# Designing a minibinder for a HEPN domain-containing protein

How can a small helical protein grip a surface that mixes greasy side chains with charges of both signs? It must cover the nonpolar parts while finding partners for the polar groups it buries. The target here is a HEPN domain-containing protein from Actinomycetes, and the binder has 92 residues. All structures and binding effects come from computation, not experiment.

Target: MKSSLDSTYDRYRESILDVPIAVQQDLHLYMCVRLSGYLEQLLHQAISAYVSDSVGGAAARSFALSWFRNAPNLSPKALEDLIGRFGEIWSGELKDLLDVGNKRDSLGTLIKIRNDTAHGKSYAGRLANVSSYKELVDDLHGWVMARMID

Starting binder: SEEEYRRRERAFDRVVAKIRAKLDAGEDVSVEDLVAILKEAIRGLSLGEKRMVVLEGMDAAQTAQSGRQSDEDLDRLFDEMVRNYADILQAD

This is the structural model for those sequences.
């Protein structure tokens, strides 16, 4: 899943200026949809796996997993609130990650683009920042894998 | 609008169902398959609705085949879908 995302991103980077101008903005949007979709799947799958491996008793496991049936929209506040349910250590680490450079703003913008896509809005002013969104996704991927999978 | 959102959701659900059916049958989703699936799903939609269904459908096909196909095959699918993008949007 991540290697496929990385490969598609690399192809996008190599070819974006060679496609027709009428398609370029839609490809920026496509990459934003792909990146935000990956984050949602990553978090849903990682949390589900972590809870399944960590919660004893089938009934308690089923109850805990029922809270995560749907992938949530992950604005910075919503993500911090979600991770905060796992305690202060993980919450502090996530806050530190999001405080690096413009990562918090990148996450907020990426999720807003994803949500605005459902309503047909153009977000042309921020679509060209795909490389910043990819860096954020890479950082979150590494953190999630280290905490919930490895 | 809310009705527009529902039309897109139903169209996207049909795309996902057809992608899943191909993969459950042990087949890959080719460029030709995905073009045909998308053209059928977007029939009767407005241009804005078509754009969203097509972009989300391309993402669904890439995601569903991640780890199943090589990265080179998925890159080729991406390139070909970009080449077909404008033609798909003209379908009625």
């Amino acid at each position: 899943m991540k290697s496929s995302l990385d490969s598609t991103y690399d192809r996008y980077r190599e070819s974006i200026l060679d496609v027709p101008i009428a398609v370029q903005q839609d490809l920026h949007l496509y990459m934003c949809v792909r990146l935000s979709g990956y984050l949602e799947q990553l978090l849903h799958q990682a949390i589900s796996a972590y809870v399944s491996d960590s919660v004893g008793g089938a009934a308690a496991r089923s109850f805990a997993l029922s809270w995560f049936r749907n992938a949530p929209n992950l604005s910075p506040k919503a993500l911090e609130d979600l991770i905060g349910r796992f305690g202060e250590i993980w919450s502090g680490e996530l806050k530190d990650l999001l405080d690096v450079g413009n990562k918090r703003d990148s996450l907020g913008t990426l999720i807003k683009i994803r949500n605005d896509t459902a309503h047909g809005k153009s977000y042309a002013g921020r679509l060209a920042n795909v490389s910043s969104y990819k860096e954020l996704v890479d950082d979150l991927h590494g953190w999630v894998m280290a905490r919930m999978i490895d | 609008s809310e009705e527009e959102y529902r039309r897109r959701e139903r169209a996207f659900d049909r795309v996902v169902a057809k992608i899943r059916a191909k993969l459950d049958a042990g087949e890959d989703v080719s460029v030709e398959d995905l073009v045909a699936i998308l053209k059928e799903a977007i029939r009767g939609l407005s241009l804005g609705e078509k754009r969203m269904v097509v972009l989300e459908g391309m993402d669904a096909a890439q995601t569903a085949q991640s780890g199943r196909q090589s990265d080179e095959d998925l890159d080729r699918l991406f390139d070909e879908m970009v080449r077909n993008y404008a033609d798909i949007l003209q379908a009625d």

Initially, binder helix 3 lies against target L29, Y30 and T117, with salt bridges to target D26 and R34. Helix 4 runs past target S7, R11, V19 and V23. Each step alters the working design, the best so far, and is compared with it. Substitutions always refer to the binder.

## The central helices

Problem 1. What does E56F/M58L/F78Y do on helices 3 and 4?

Solution. Predicted binding is much stronger, and this becomes the working design. Binder E56 had no steady partner, whereas F56 covers target V33, T117 and A118, plausibly burying nonpolar surface. L58 keeps methionine's contact with target Y30. Y78 trades target L27 for T8 and Y12, retaining R11 and Y30. Binder R8 also gains a hydrogen bond to the target H119 backbone. No substitution can take sole credit.

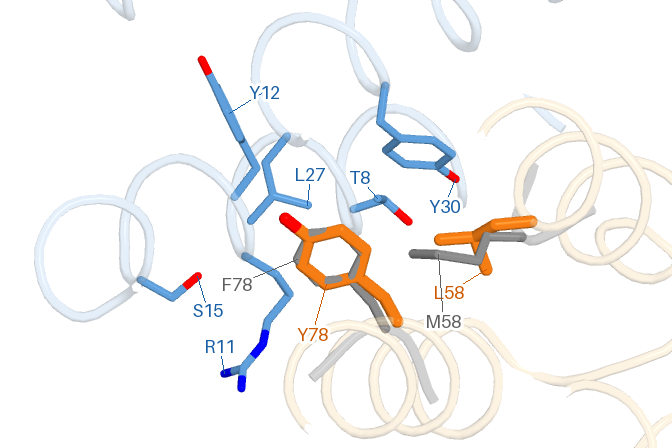
F78Y and M58L near target T8, R11, Y12 and Y30, with old side chains gray, new ones orange and target residues blue. Only one of the repeated predictions is pictured each time, with dashes for its possible hydrogen bonds; the description keeps to bonds found in a majority of the models.

## The polar rim

Problem 2. How does R8Q/R51N/D79Q, spread over helices 1, 3 and 4, fare?

Solution. Predicted affinity is far lower, and no reliable complex emerges. Neutral amides cannot reproduce the salt bridges from binder R51 to target D26 and binder D79 to target R11, a likely cost. Binder R8's hydrogen bonds to the target backbone are also at stake.

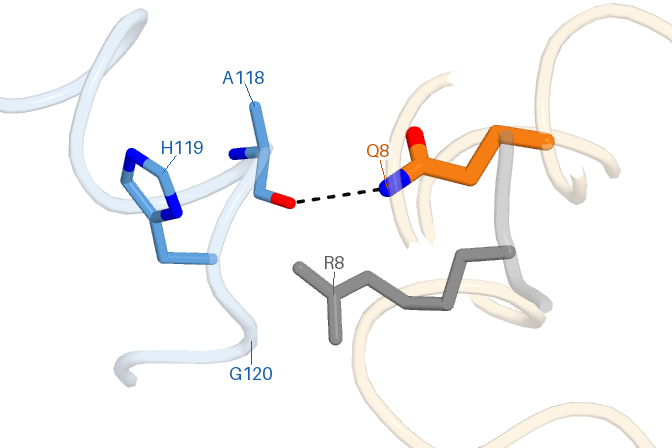
R8Q beside target A118, H119 and G120.

Problem 3. What follows from R8H/F56L/D59S, on helices 1 and 3?

Solution. Predicted binding is about the same, so the working design stays. H8 loses arginine's backbone hydrogen bonds, and L56 still covers target V33 and T117 but not A118. S59 gives up the salt bridge to target R34 and rests against Y30. Binder Q62 now hydrogen-bonds to both, perhaps compensating.

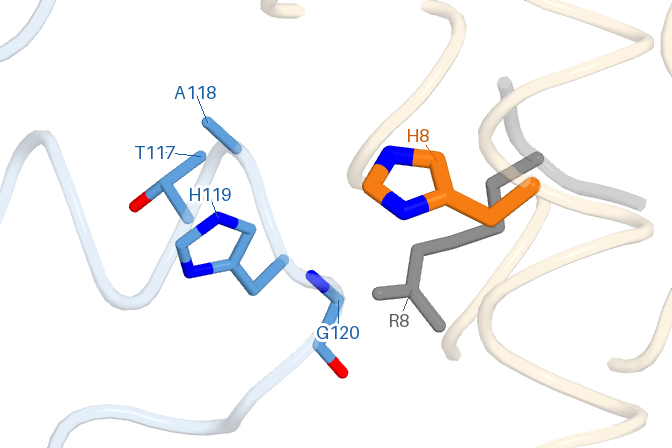
R8H near target T117, A118, H119 and G120.

Problem 4. How does S66A/D71E/L74M, on helices 3 and 4, compare?

Solution. It is expected to enhance affinity and is carried forward. Binder positions 66 and 74 only graze target S4, before and after. E71 keeps contact with target S7 but loses aspartate's hydrogen bond to S3. The benefit may be indirect, since binder Q62 and T63 gain hydrogen bonds to target Y30 and R34, respectively.

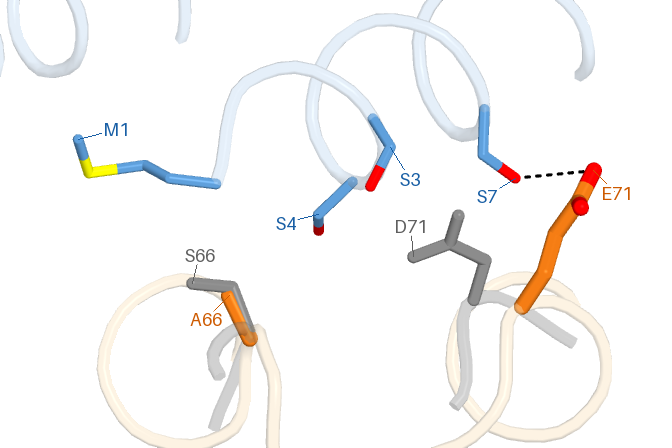
D71E and S66A near target M1, S3, S4 and S7.

Problem 5. What about R8A/R14E/D28V, in helix 1 and a loop?

Solution. This variant outperforms in silico and becomes the working design. A8 gives up arginine's hold on target A118 and H119, while binder Y5 settles against H119. Binder positions 14 and 28 have no steady target contact either way. The contacts do not clearly explain the gain, but R8 appears dispensable.

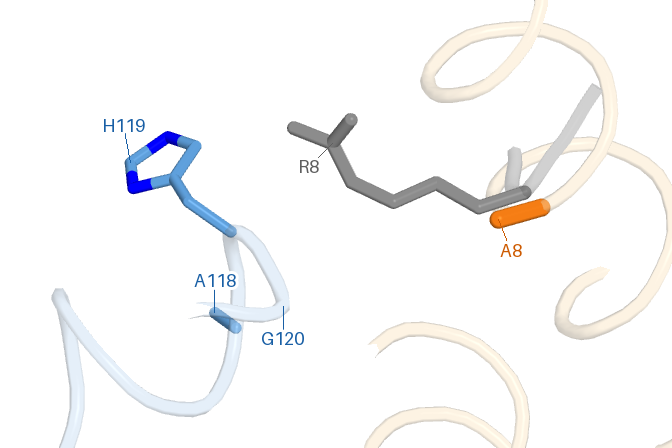
R8A beside target A118, H119 and G120.

## Around target D26, Y30 and R34

Problem 6. What is the effect of Q62E/E71R/Y85V, on helices 3 and 4?

Solution. Predicted binding is weaker. Binder Q62 hydrogen-bonded to target T8 and Y30, but E62, lacking the amide donor, merely leans on R34. R71 still meets target S7. V85 is too short to replace tyrosine's packing against target V23 and D26, and has no hydroxyl to bond with D26. Either loss could matter.

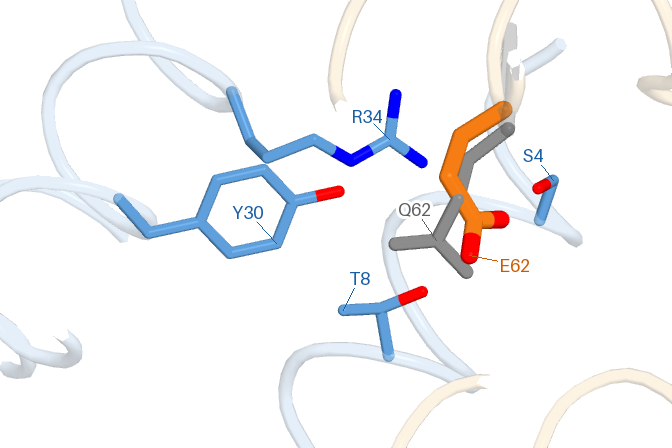
Q62E among target S4, T8, Y30 and R34.

Problem 7. How does R51A/T63I/L89P, on the same helices, perform?

Solution. It underperforms severely in silico, with no dependable binding arrangement. Alanine cannot bridge to target D26, and isoleucine lacks the hydroxyl through which binder T63 can bond to target R34. Binder L89 was marginal to the interface, but proline may distort helix 4.

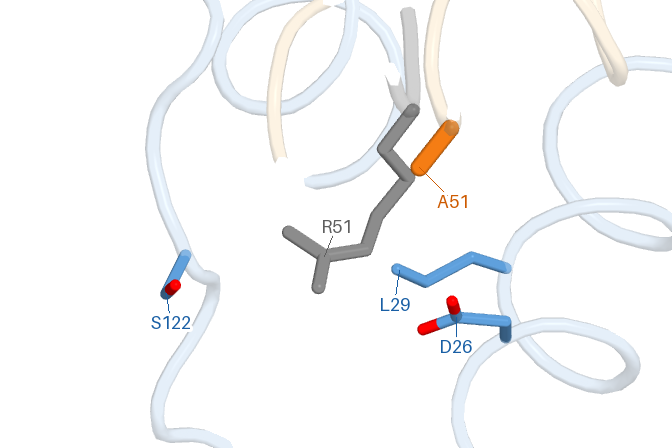
R51A, overlaid on the earlier design's pose, near target D26, L29 and S122.

Problem 8. What happens with M52N/D59W/Q62S, all on helix 3?

Solution. The set is predicted to diminish binding. N52 gains a hydrogen bond to the target A118 backbone but loses methionine's contact with T117. W59 covers target V33, R34 and G37 without a salt bridge, and the short S62 loses the bonds to target T8 and Y30. Binder F12, V16 and R20 newly reach target F68 or L65, suggesting a shifted fit.

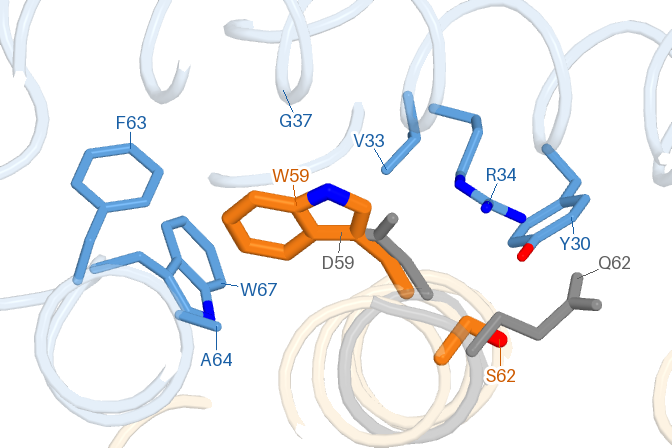
D59W and Q62S near target Y30, V33, R34 and G37.

## The hydrophobic patches and their borders

Problem 9. Where does F56S/Y78M/D79L, on helices 3 and 4, lead?

Solution. Predicted affinity falls sharply, and the binder's placement becomes uncertain. Serine offers little to the target patch around V33 and T117, methionine lacks a flat ring to set against target R11, Y12 and Y30, and leucine cannot pair with R11's charge. Their separate costs are unknown.

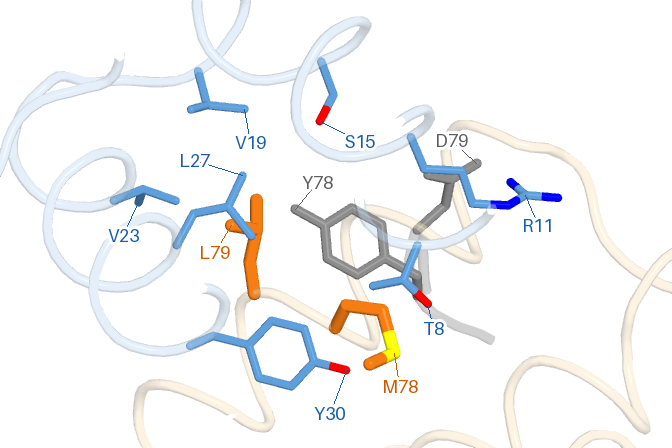
Y78M and D79L near target T8, R11, L27 and Y30.

Problem 10. What does G48L/E49A/R51K do to helix 3?

Solution. Predicted binding is much weaker, with no trustworthy pose. Binder G48 and E49 only brushed target G120, but leucine may crowd that spot. Lysine keeps the positive charge, yet may not match arginine's reach and forked hydrogen bonding toward target D26.

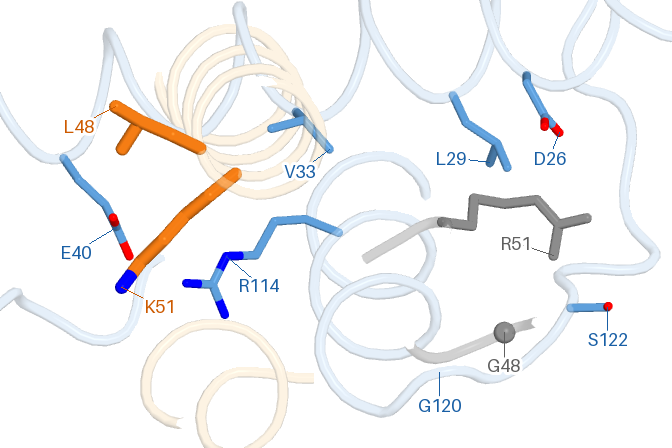
R51K and G48L, overlaid on the earlier design's pose, near target D26, L29 and G120.

Problem 11. How does L55A/L58V/M74E, on helices 3 and 4, turn out?

Solution. It is expected to reduce affinity greatly, and no convincing complex forms. Both binder leucines lay against target Y30, with L55 also covering L29, so shortening them probably leaves a gap. E74 adds charge at a position that hardly met the target and may instead support the fold.

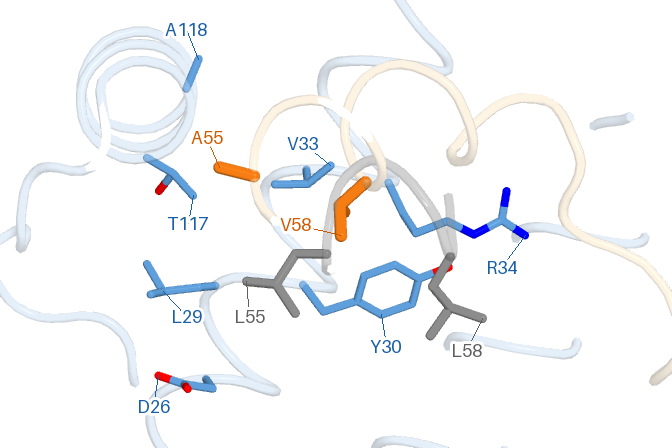
L55A and L58V, overlaid on the earlier design's pose, near target L29, Y30 and V33.

Problem 12. What comes of L58F/Q62F/Y78F, on the same helices?

Solution. Predicted affinity is lower. F58 still meets target Y30, and F78 keeps tyrosine's neighbors while adding target L27. F62 lies against target R34 but cannot hydrogen-bond to T8 or Y30. That loss recurs from steps 6 and 8, suggesting that the glutamine matters, though the missing Y78 hydroxyl may contribute.

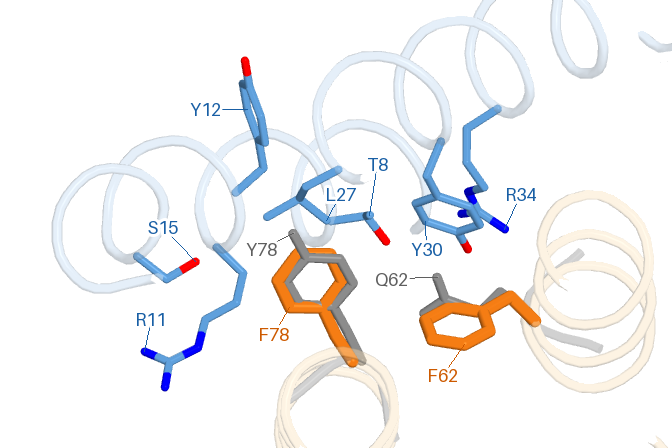
Y78F and Q62F near target T8, R11, Y12, Y30 and R34.

## The flanks near target S7 and G120

Problem 13. How does R51V/D75F/D79S, on helices 3 and 4, compare?

Solution. It underperforms heavily in silico and cannot be placed with confidence. The new side chains cannot form the salt bridges to target D26 and R11 or binder D75's hydrogen bond to target S7. Those polar groups are probably left without partners.

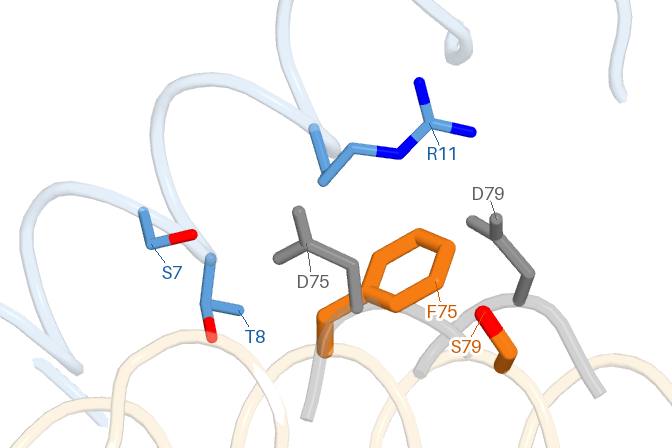
D75F and D79S, overlaid on the earlier design's pose, near target S7, T8 and R11.

Problem 14. What is the result of E49K/M52I/A66D, along helix 3?

Solution. Predicted binding is far weaker. Binder M52 nestled against target T117 and A118, whereas the shorter, branched I52 only skims the area. K49 stays peripheral, and D66 meets target M1. Binder F56 also loses target R114, and binder V82 loses target V19, suggesting that the fit loosens on both helices.

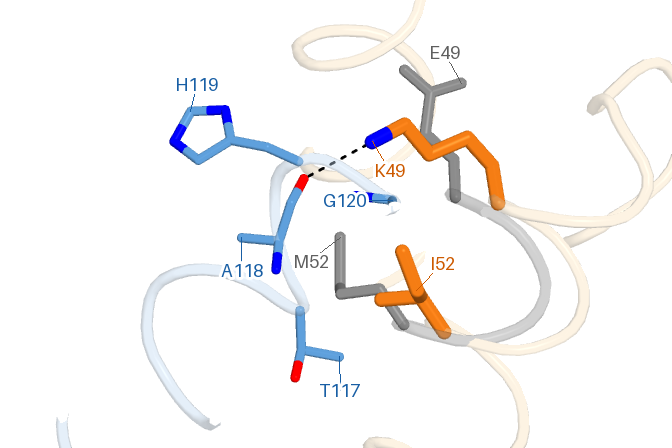
M52I and E49K near target T117, A118, H119 and G120.

Problem 15. How does G48L/L58V/D75R, on helices 3 and 4, fare?

Solution. It is predicted to diminish binding greatly, leaving no credible pose. R75 replaces a hydrogen-bond partner of target S7 and puts positive charge beside target R11, where repulsion is plausible. G48L and L58V each appeared in an earlier setback, so crowding or poorer cover of target Y30 could also be responsible.

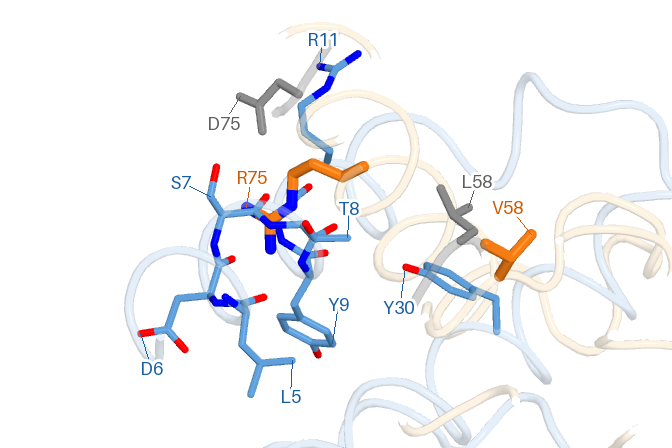
D75R and L58V, overlaid on the earlier design's pose, near target S7, R11 and Y30.

Problem 16. What does G48P/E49D/R51L do on helix 3?

Solution. Predicted affinity is much lower. P48 rests against target G120, and D49, like glutamate, scarcely reaches it. L51 still contacts target D26 but forms no salt bridge. Leaving that carboxylate unpaired is a likely cost, although proline may also alter the helix.

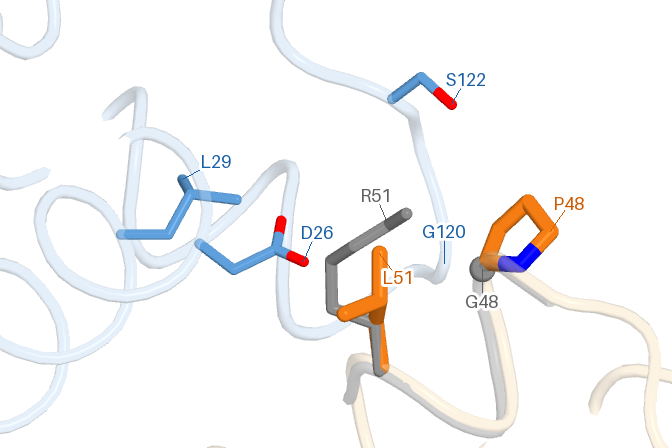
R51L and G48P near target D26, L29, G120 and S122.

## What this target wants

The best design comes from step 5 and combines E56F/M58L/F78Y, S66A/D71E/L74M and R8A/R14E/D28V. Its predicted binding is much stronger than the start's, and its interface is modelled with confidence.

Final binder: SEEEYRRAERAFDEVVAKIRAKLDAGEVVSVEDLVAILKEAIRGLSLGEKRMVVLFGLDAAQTAQAGRQSEEDMDRLYDEMVRNYADILQAD

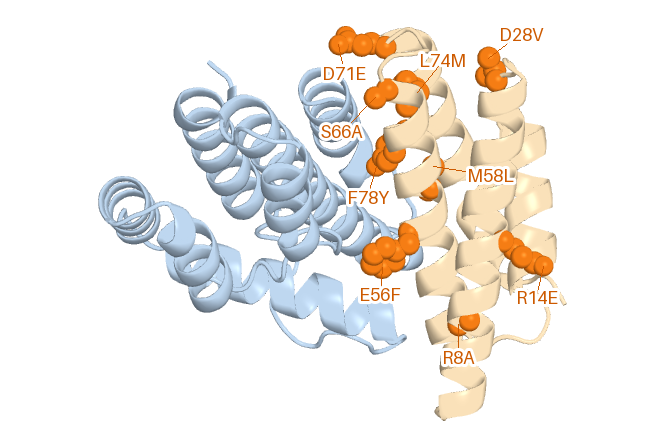
The final complex, with the target pale blue, the binder pale orange and side chains that differ from the start as orange spheres.

The predictions favor a nonpolar center: binder L55 and L58 against target Y30, a flexible M52 against target T117 and A118, and a large hydrophobic residue at 56 over target V33. At binder position 78 they favor tyrosine, amid target T8, R11, Y12 and Y30.

Around that center, they favor matched polar partners. Binder R51 pairs with target D26, and every variant replacing it, even with lysine, fares far worse in silico. Binder D79 pairs with target R11, D75 bonds to target S7, Q62 to target T8 and Y30, and Y85 to target D26. Binder positions 8 and 59 appear more forgiving.

The predictions disfavor shrinking the central leucines, stripping away those polar partners, placing positive charge beside target R11, or replacing binder G48 with leucine or proline. Because substitutions always came in groups, each preference remains an inference.